Fitting a nanobody to the XisI protein

How does a binder cover a surface where oily and charged groups lie side by side? It must shield the first from water without stranding the second. That is the problem at this site on the XisI protein from Oscillatoriales, where helix, strands and loops bring tryptophans and aliphatic side chains together with glutamates and lysines.

The target sequence is: MDRLKRYREIVQEVFTDYHQINQKSGSTTESALAFDQLQDQYLLLLMGWWKDERIKSVMIHIRLKDNKIWIEEDWTEEGVATDLLQKGIPPEEIVLAFHPPHLRQYSEFANAPRVTYGQSH

The starting nanobody is: EVQLVESGGGLVQPGGSLTLSCAASGSTSGIYLMAWYRQAPGKKRELVAGIIYMGRTAYMDSVKGRFTISRDNAKNSVYLQMNSLRAEDTAVYYCAAIVLRSRGGWTLEEYWGQGTLVTVSS

In silico complex, binder last:
């Protein structure tokens, strides 16, 4: 079994779970999934309104690169890396490429951990 | 729960400057947008300036070129630099934060500060 094929399956499962929860929640926001397996780009988009302000953002962005899982955007409360770990992806296979500001000061990963910086060799 | 604390209001002469600050504390993960609103006596509360997490800003027309909003995401703080102040800028200024919570789908939670008074007078 190809390790990257398994990672793609896990990533898509995690994204689909977040999307389905949002669809069922009665939330005033709308989510959409965008998966490009050719370039290994995986996006969850959120659209909505607050008063006259358009809410439109990438809530989760993962890409596969250099045989690792790169988290480029993450607006989940517990961190999408937690979902990946629970599905059996080892932490050394996960790169925290973009850190939400609330985690930057309190997380070893948020301050550029060397293990998560891919195959820098 | 998010708590917002404004500071920096006061009395200033026309043409003067003030910097307003707003610090967020509590469950601040997921703050998506922070904004300044103001309410002058006898008027409805109106948006002055807003900023999203990674940089898009918006300003009401009457403050463009005079006011600058900025955000320090590490400190969960937003600032409003107010220059070339006019009597019409006199108001209570309120900080607002919009938080995206991801329990049971993404919902919007709205939080407001207590307000800080800005008076522009000779």
């Amino acid at each position: 079994m190809d390790r990257l094929k398994r990672y793609r399956e896990i990533v898509q499962e995690v994204f689909t779970d977040y999307h389905q929860i949002n669809q069922k929640s009665g939330s005033t926001t709308e989510s959409a999934l965008a998966f490009d397996q050719l370039q290994d780009q995986y996006l969850l988009l959120l659209m909505g309104w607050w008063k006259d302000e358009r809410i439109k953002s990438v809530m989760i962005h993962i890409r596969l690169k250099d045989n690792k899982i790169w988290i480029e955007e993450d607006w989940t409360e517990e961190g999408v890396a937690t979902d990946l770990l629970q599905k059996g992806i080892p932490p050394e296979e996960i790169v925290l490429a973009f850190h939400p500001p609330h985690l930057r000061q309190y997380s070893e990963f948020a301050n550029a951990p060397r293990v998560t910086y891919g195959q820098s060799h | 729960e998010v708590q917002l604390v404004e500071s920096g209001g006061g009395l200033v002469q026309p043409g003067g400057s003030l910097t307003l600050s707003c610090a967020a504390s509590g469950s601040t993960s997921g703050i998506y947008l922070m904004a300044w609103y103001r309410q002058a006596p006898g008027k409805k509360r109106e948006l002055v300036a807003g900023i999203i997490y990674m940089g898009r800003t918006a300003y009401m027309d009457s403050v463009k070129g005079r006011f600058t909003i900025s955000r320090d995401n590490a400190k969960n703080s937003v600032y409003l630099q107010m220059n070339s102040l006019r009597a019409e800028d006199t108001a209570v200024y309120y900080c607002a934060a919009i938080v995206l919570r991801s329990r049971g789908g993404w919902t919007l939670e709205e939080y407001w500060g207590q307000g800080t008074l800005v008076t522009v007078s000779s």

None of these nanobodies has been made or assayed, so every structure and binding effect is a prediction. Residues are numbered sequentially along each chain, without an antibody scheme. Each step mutates the incumbent, the best nanobody so far, and is compared with it.

What does I98L+S102Q do in CDR3, the third binding loop? It is predicted to be beneficial, and both mutations enter the incumbent. Leu98 keeps isoleucine's contact with target Trp50 and also reaches Ile55. Gln102 retains serine's hydrogen bond to the backbone of target Glu77, while its longer side chain rests against Tyr18, Thr76 and Glu77. Both appear to cover more surface, so either could explain the gain.

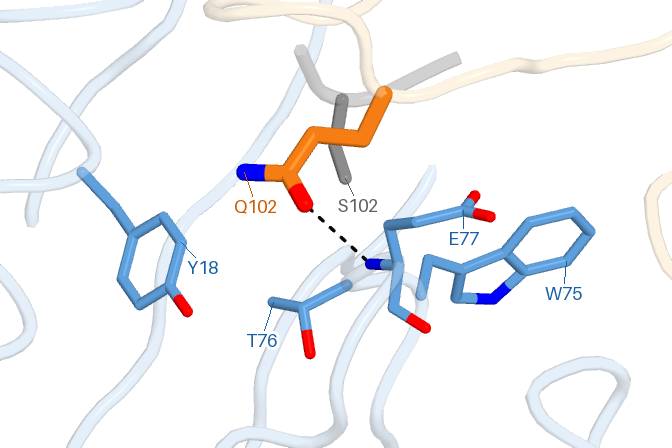
S102Q beside target Tyr18, Thr76 and Glu77, with the old side chain gray, the new one orange and target residues blue. Here and below, any dashes link polar atoms that lie close in one sampled model; the text goes by what most predictions agree on, which may be fewer bonds.

How does Y32T+W106F fare? The prediction is strongly deleterious. In CDR1, Tyr32 lies against target Ile55 and Trp75 and hydrogen-bonds to the Lys56 backbone, whereas threonine makes no lasting contact. In CDR3, Phe106 keeps much of tryptophan's footing, including target Leu44, Leu46 and Met59, but loses Trp75 and Thr76. The nanobody also moves, and either smaller side chain could be responsible.

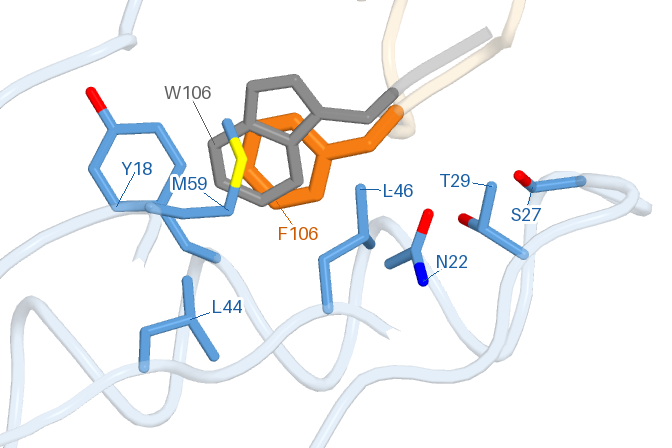
W106F among target Tyr18, Asn22, Leu44, Leu46 and Met59.

What about L98R alone? This CDR3 mutation is predicted to be severely deleterious. Arginine stays against target Trp50 and forms a salt bridge with Glu53, but gives up Ile55. The binder repositions, separating its Tyr32 from target Ile55 and its Leu33 from target Trp50. An ion pair apparently cannot repay the disturbance to this hydrophobic cluster.

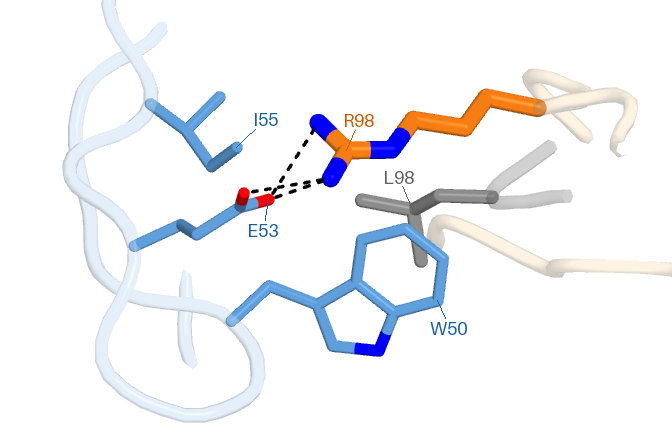
L98R with target Trp50, Glu53 and Ile55.

Does T28Q+Q102T change the picture? It is predicted to be deleterious. Binder position 28, in CDR1, has no stable partner either way. Thr102 retains target Thr76 and hydrogen-bonds with Glu77, but falls short of Tyr18. As the nanobody settles differently, its Trp106 also loses target Tyr18 and a bond to the Trp75 backbone. These losses may outweigh the contacts gained elsewhere.

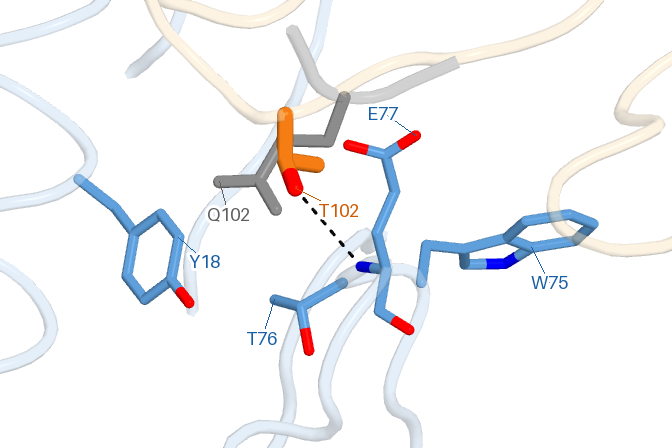
Q102T near target Tyr18, Trp75, Thr76 and Glu77.

What follows from L98V+W106F, both in CDR3? The predicted effect is neutral, and the incumbent stays. Val98 holds target Trp50 but lets go of Ile55. Phe106 still meets target Leu44, Leu46 and Met59, and its backbone still bonds to Asn22, Ser27 and Thr29. This tolerance suggests that Y32T drives the loss in Y32T+W106F, although neither pair isolates a mutation.

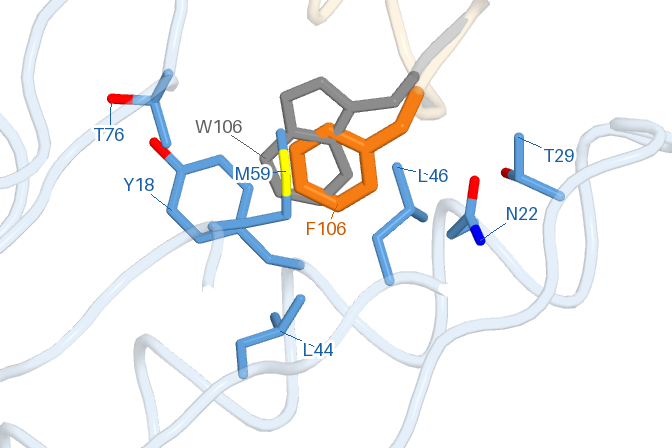
W106F with target Asn22, Thr29, Leu44, Leu46 and Met59.

Where does Y32R+Y53H lead? It is predicted to be highly deleterious. His53 in CDR2 touches target Trp75, as tyrosine does. Arg32 also keeps that contact and bonds to target Ser57, but loses Ile55 and the Lys56 backbone, and the binder's placement changes. A flexible, charged chain and a smaller ring probably cover this patch less well than two tyrosines.

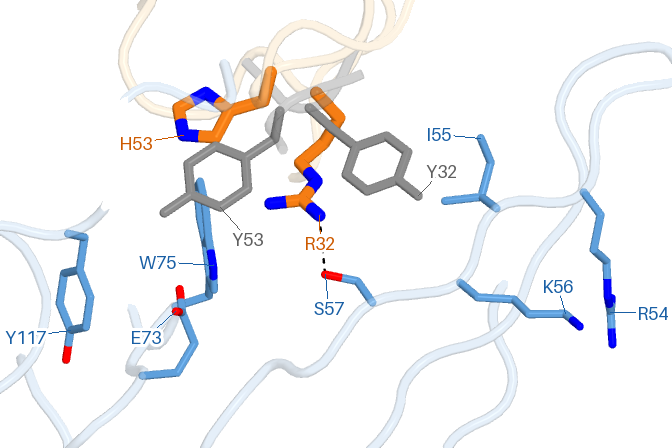
Y32R+Y53H around target Ile55, Lys56, Ser57 and Trp75.

What happens with L100I, which moves a branch in a CDR3 side chain? The mutation is predicted to be beneficial and is carried forward. Leucine contacts target Met59 and Trp75, while isoleucine here contacts Met59 and Leu46. Binder Trp106 additionally reaches target Ile60, and binder Leu108 reaches target Ile55. Since the two side chains are equal in size, a better match of shape to the target's strands is the likely reason.

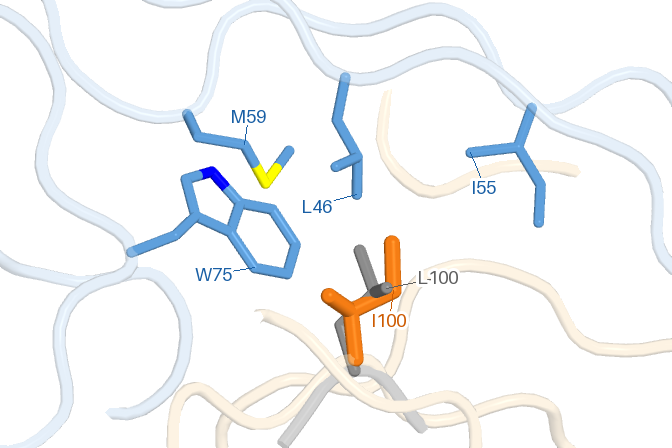
L100I amid target Leu46, Ile55, Met59 and Trp75.

How does CDR2 respond to G50A+A58N? The prediction is beneficial, so both mutations join the incumbent. Ala50 grazes target Glu53, where glycine has no persistent contact, and Asn58 turns alanine's faint contact with that glutamate into a hydrogen bond. An amide is a natural donor to a carboxylate, though the added methyl at binder position 50 may contribute too.

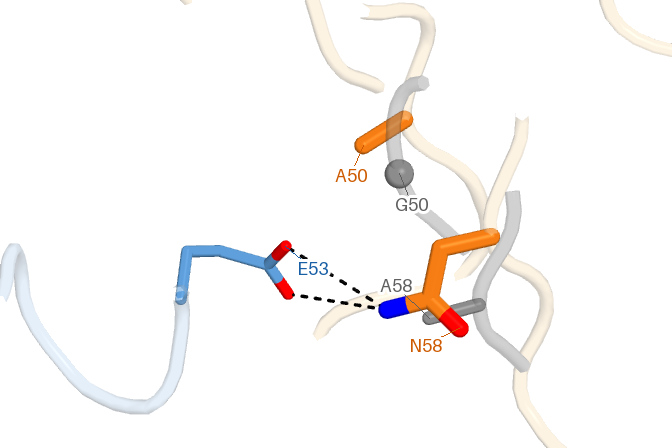
G50A+A58N next to target Glu53.

What comes of Y32R+L108S? This pair is predicted to be strongly deleterious. Arg32 again bonds to target Ser57 and loses Ile55. In CDR3, Ser108 exchanges leucine's contact with target Thr29 for a glancing one with target Thr28. Binder Ile100 also parts from target Met59 and Trp75, both of which it touches in the incumbent. Reduced hydrophobic coverage is a plausible cause.

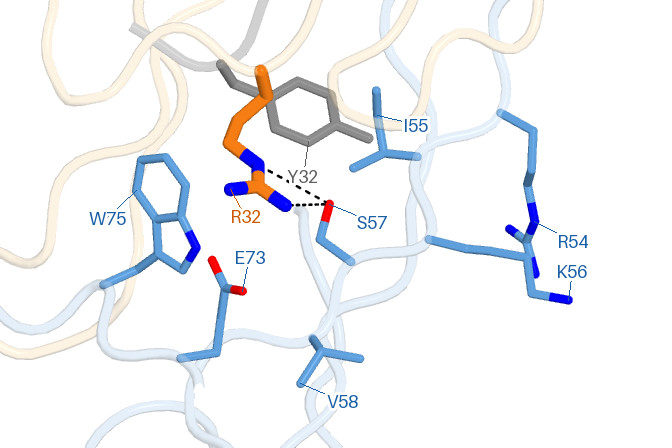
Y32R beside target Ile55, Ser57 and Trp75.

And L98F+R103D, within CDR3? A large deleterious effect is predicted. Phe98 meets target Trp50 and Glu53 instead of Trp50 and Ile55, while binder Leu33 and framework Tyr37 both lose target Trp50, as though the ring crowds them out. Asp103 drops arginine's slight contact with target Glu77 and may be repelled by it.

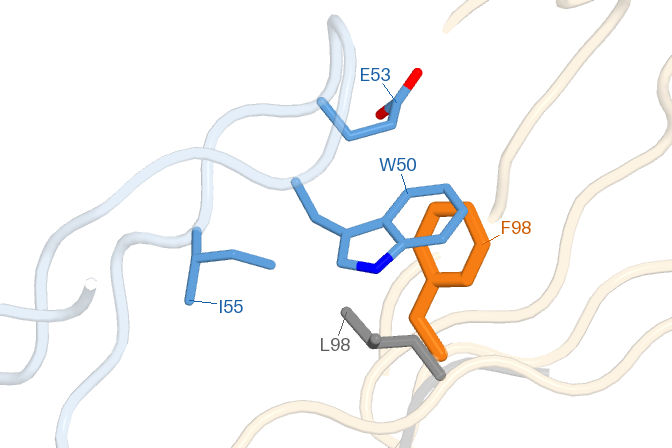
L98F with target Trp50, Glu53 and Ile55.

How do Q102T+W106F behave together? They are predicted to be neutral and are not kept. Thr102 loses target Tyr18 but bonds more extensively with Glu77. Phe106 preserves the contacts with target Leu44, Leu46 and Met59 while losing Ile60 and the Trp75 backbone, and binder Arg103 gains a salt bridge to target Glu78. Gains and losses may cancel, and threonine at this position is evidently not always costly.

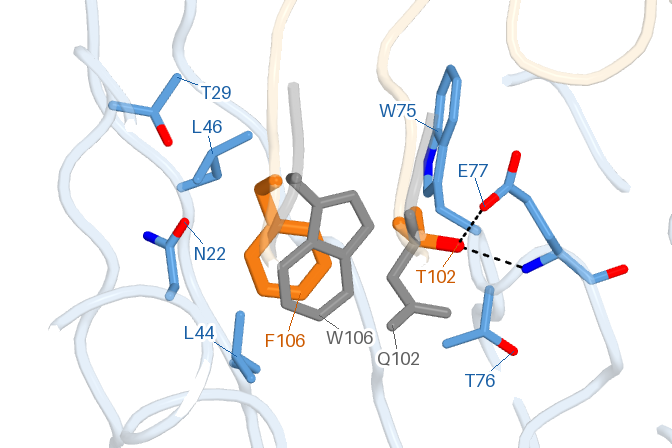
Q102T+W106F near target Asn22, Leu44, Leu46, Thr76 and Glu77.

What is the effect of L33Y+R103N? The model predicts a deleterious one. Tyr33 in CDR1 touches target Trp50 and Glu53 just as leucine does, and Asn103 in CDR3 loses only a marginal contact with target Glu77. The contacts do not explain this result.

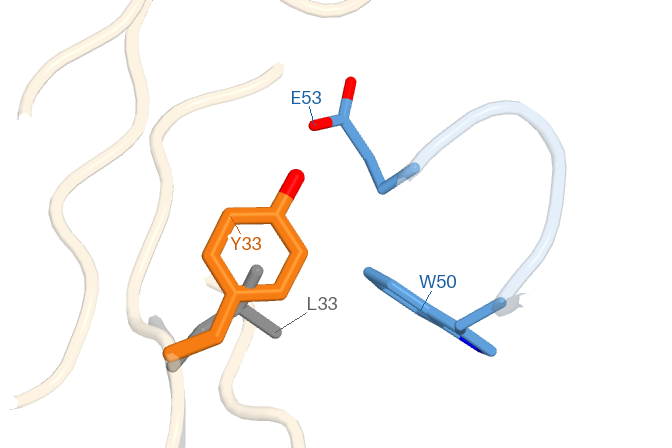
L33Y alongside target Trp50 and Glu53.

What if two aromatics become valines, in Y32V+W106V? The result is predicted to be severely deleterious. Val32 keeps only target Trp75, losing Ile55 and Ser57. Val106 still reaches target Asn22, Leu46 and Met59, but no longer Tyr18, Leu44 or Ile60. The nanobody moves, and its Gln102 loses the bond to target Glu77. Valine is probably too short for one or both sites.

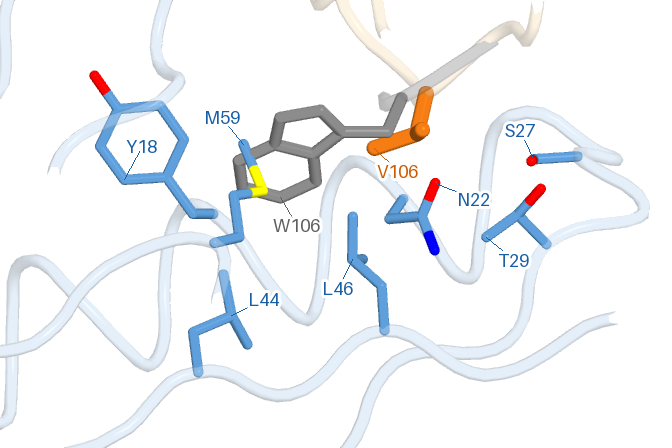
W106V among target Tyr18, Asn22, Leu44, Leu46 and Met59.

How does Y32S+G104P compare with the incumbent? It is predicted to be deleterious. Ser32 forfeits tyrosine's contacts with target Ile55, Ser57 and Trp75. In CDR3, Pro104 sits against Ile21 on the target's helix, which glycine only brushes. That contact may soften the loss of the ring, but the two effects cannot be separated.

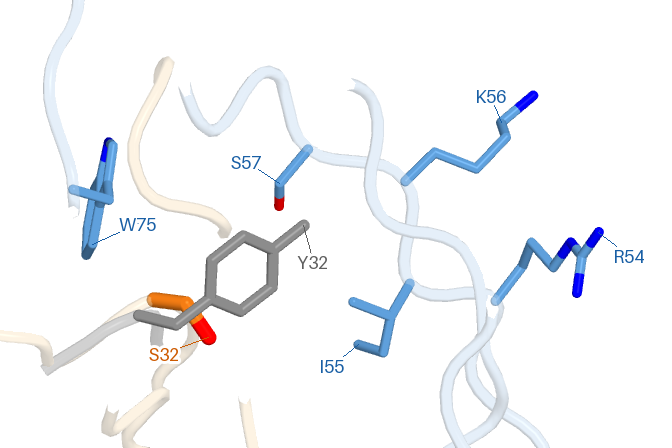
Y32S with target Ile55, Ser57 and Trp75.

What does R101K+G105A do to CDR3? The prediction is neutral, leaving the incumbent in place. Neither arginine nor lysine at binder position 101 holds the target consistently. Ala105 leans on target Asn22, where glycine skims Ile21, Asn22 and Ser25, but binder Trp106 loses its bond to the target's Trp75 backbone. This looks like an even exchange.

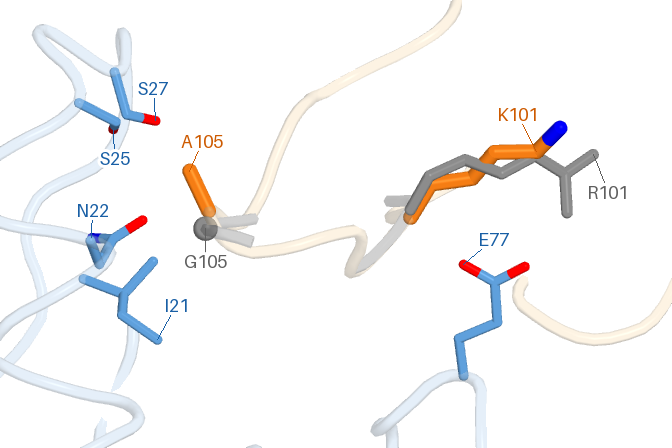
R101K+G105A with target Ile21, Asn22, Ser25 and Glu77.

Where does G30I+E110Y rank? It is predicted to be highly deleterious. Ile30 in CDR1 makes fuller contact with target Trp75 than glycine does. In CDR3, Tyr110 stays against target Trp50 but lacks glutamate's hydrogen bond to it and salt bridge to Lys51. Binder Leu33 and Tyr37 also lose target Trp50, suggesting that those polar links help hold this side of the interface together.

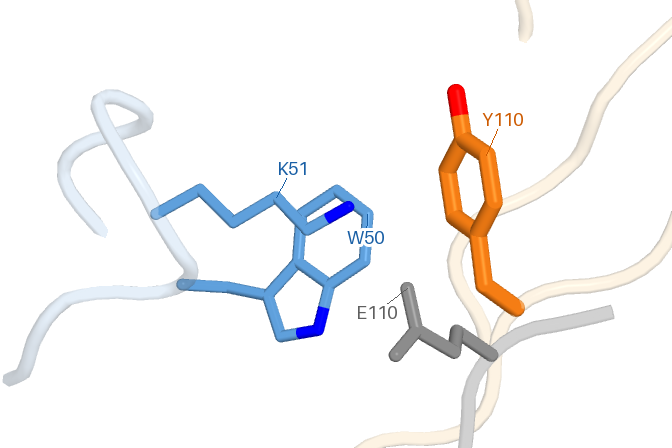
E110Y beside target Trp50 and Lys51.

What does Y53N+L98Y bring? A strongly deleterious outcome is predicted. Asn53 in CDR2 still touches target Trp75, though without a ring. Tyr98 in CDR3 trades target Ile55 for Glu53, and binder Leu33 and Tyr37 come away from target Trp50. The resemblance to the Phe98 variant points to crowding, although Y53N may share the cost.

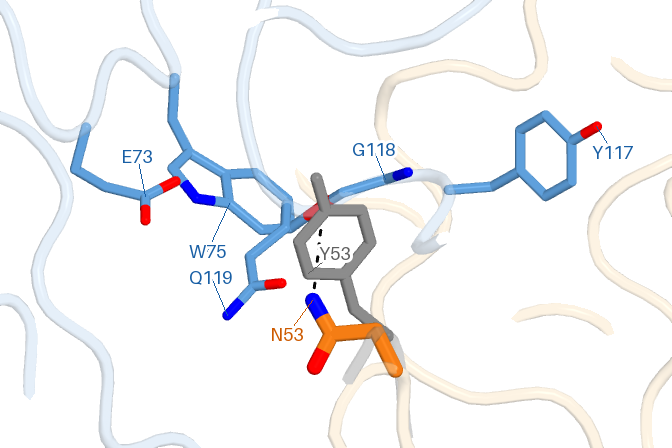
Y53N near target Glu73, Trp75 and Tyr117.

The best variant in the series carries G50A+A58N+I98L+L100I+S102Q. Together these mutations are predicted to be strongly beneficial relative to the start, and the interface is modelled with confidence.

Its sequence is: EVQLVESGGGLVQPGGSLTLSCAASGSTSGIYLMAWYRQAPGKKRELVAAIIYMGRTNYMDSVKGRFTISRDNAKNSVYLQMNSLRAEDTAVYYCAALVIRQRGGWTLEEYWGQGTLVTVSS

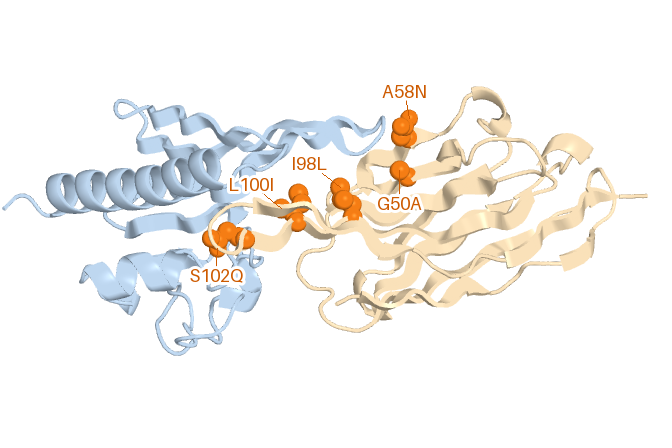
The whole final complex, with the target pale blue, the binder pale orange and side chains that differ from the start as orange spheres.

So what does this target want from a binder? The predictions favor closely fitted hydrophobic side chains in CDR3: leucine at 98 against target Trp50 and Ile55, isoleucine at 100 against target Leu46 and Met59, and an aromatic at 106 over target Leu44, Leu46 and Met59. Tryptophan fills that role in the best design, and phenylalanine is tolerated in some combinations. They also favor keeping binder Tyr32 and Tyr53 at target Trp75, and binder Leu33, Tyr37 and Trp112 around target Trp50.

Around these contacts, the predictions favor matched polar partners: binder Asn58, alongside Ala50, for target Glu53; binder Gln102 for the target's Glu77 backbone; and binder Glu110 for target Trp50 and Lys51. They argue against arginine or an aromatic ring at binder position 98, against replacing Tyr32 with a small or charged residue, and against giving up the polar links of Glu110. Only L100I and L98R are assessed alone, so the other preferences are inferences from paired mutations and modelled contacts.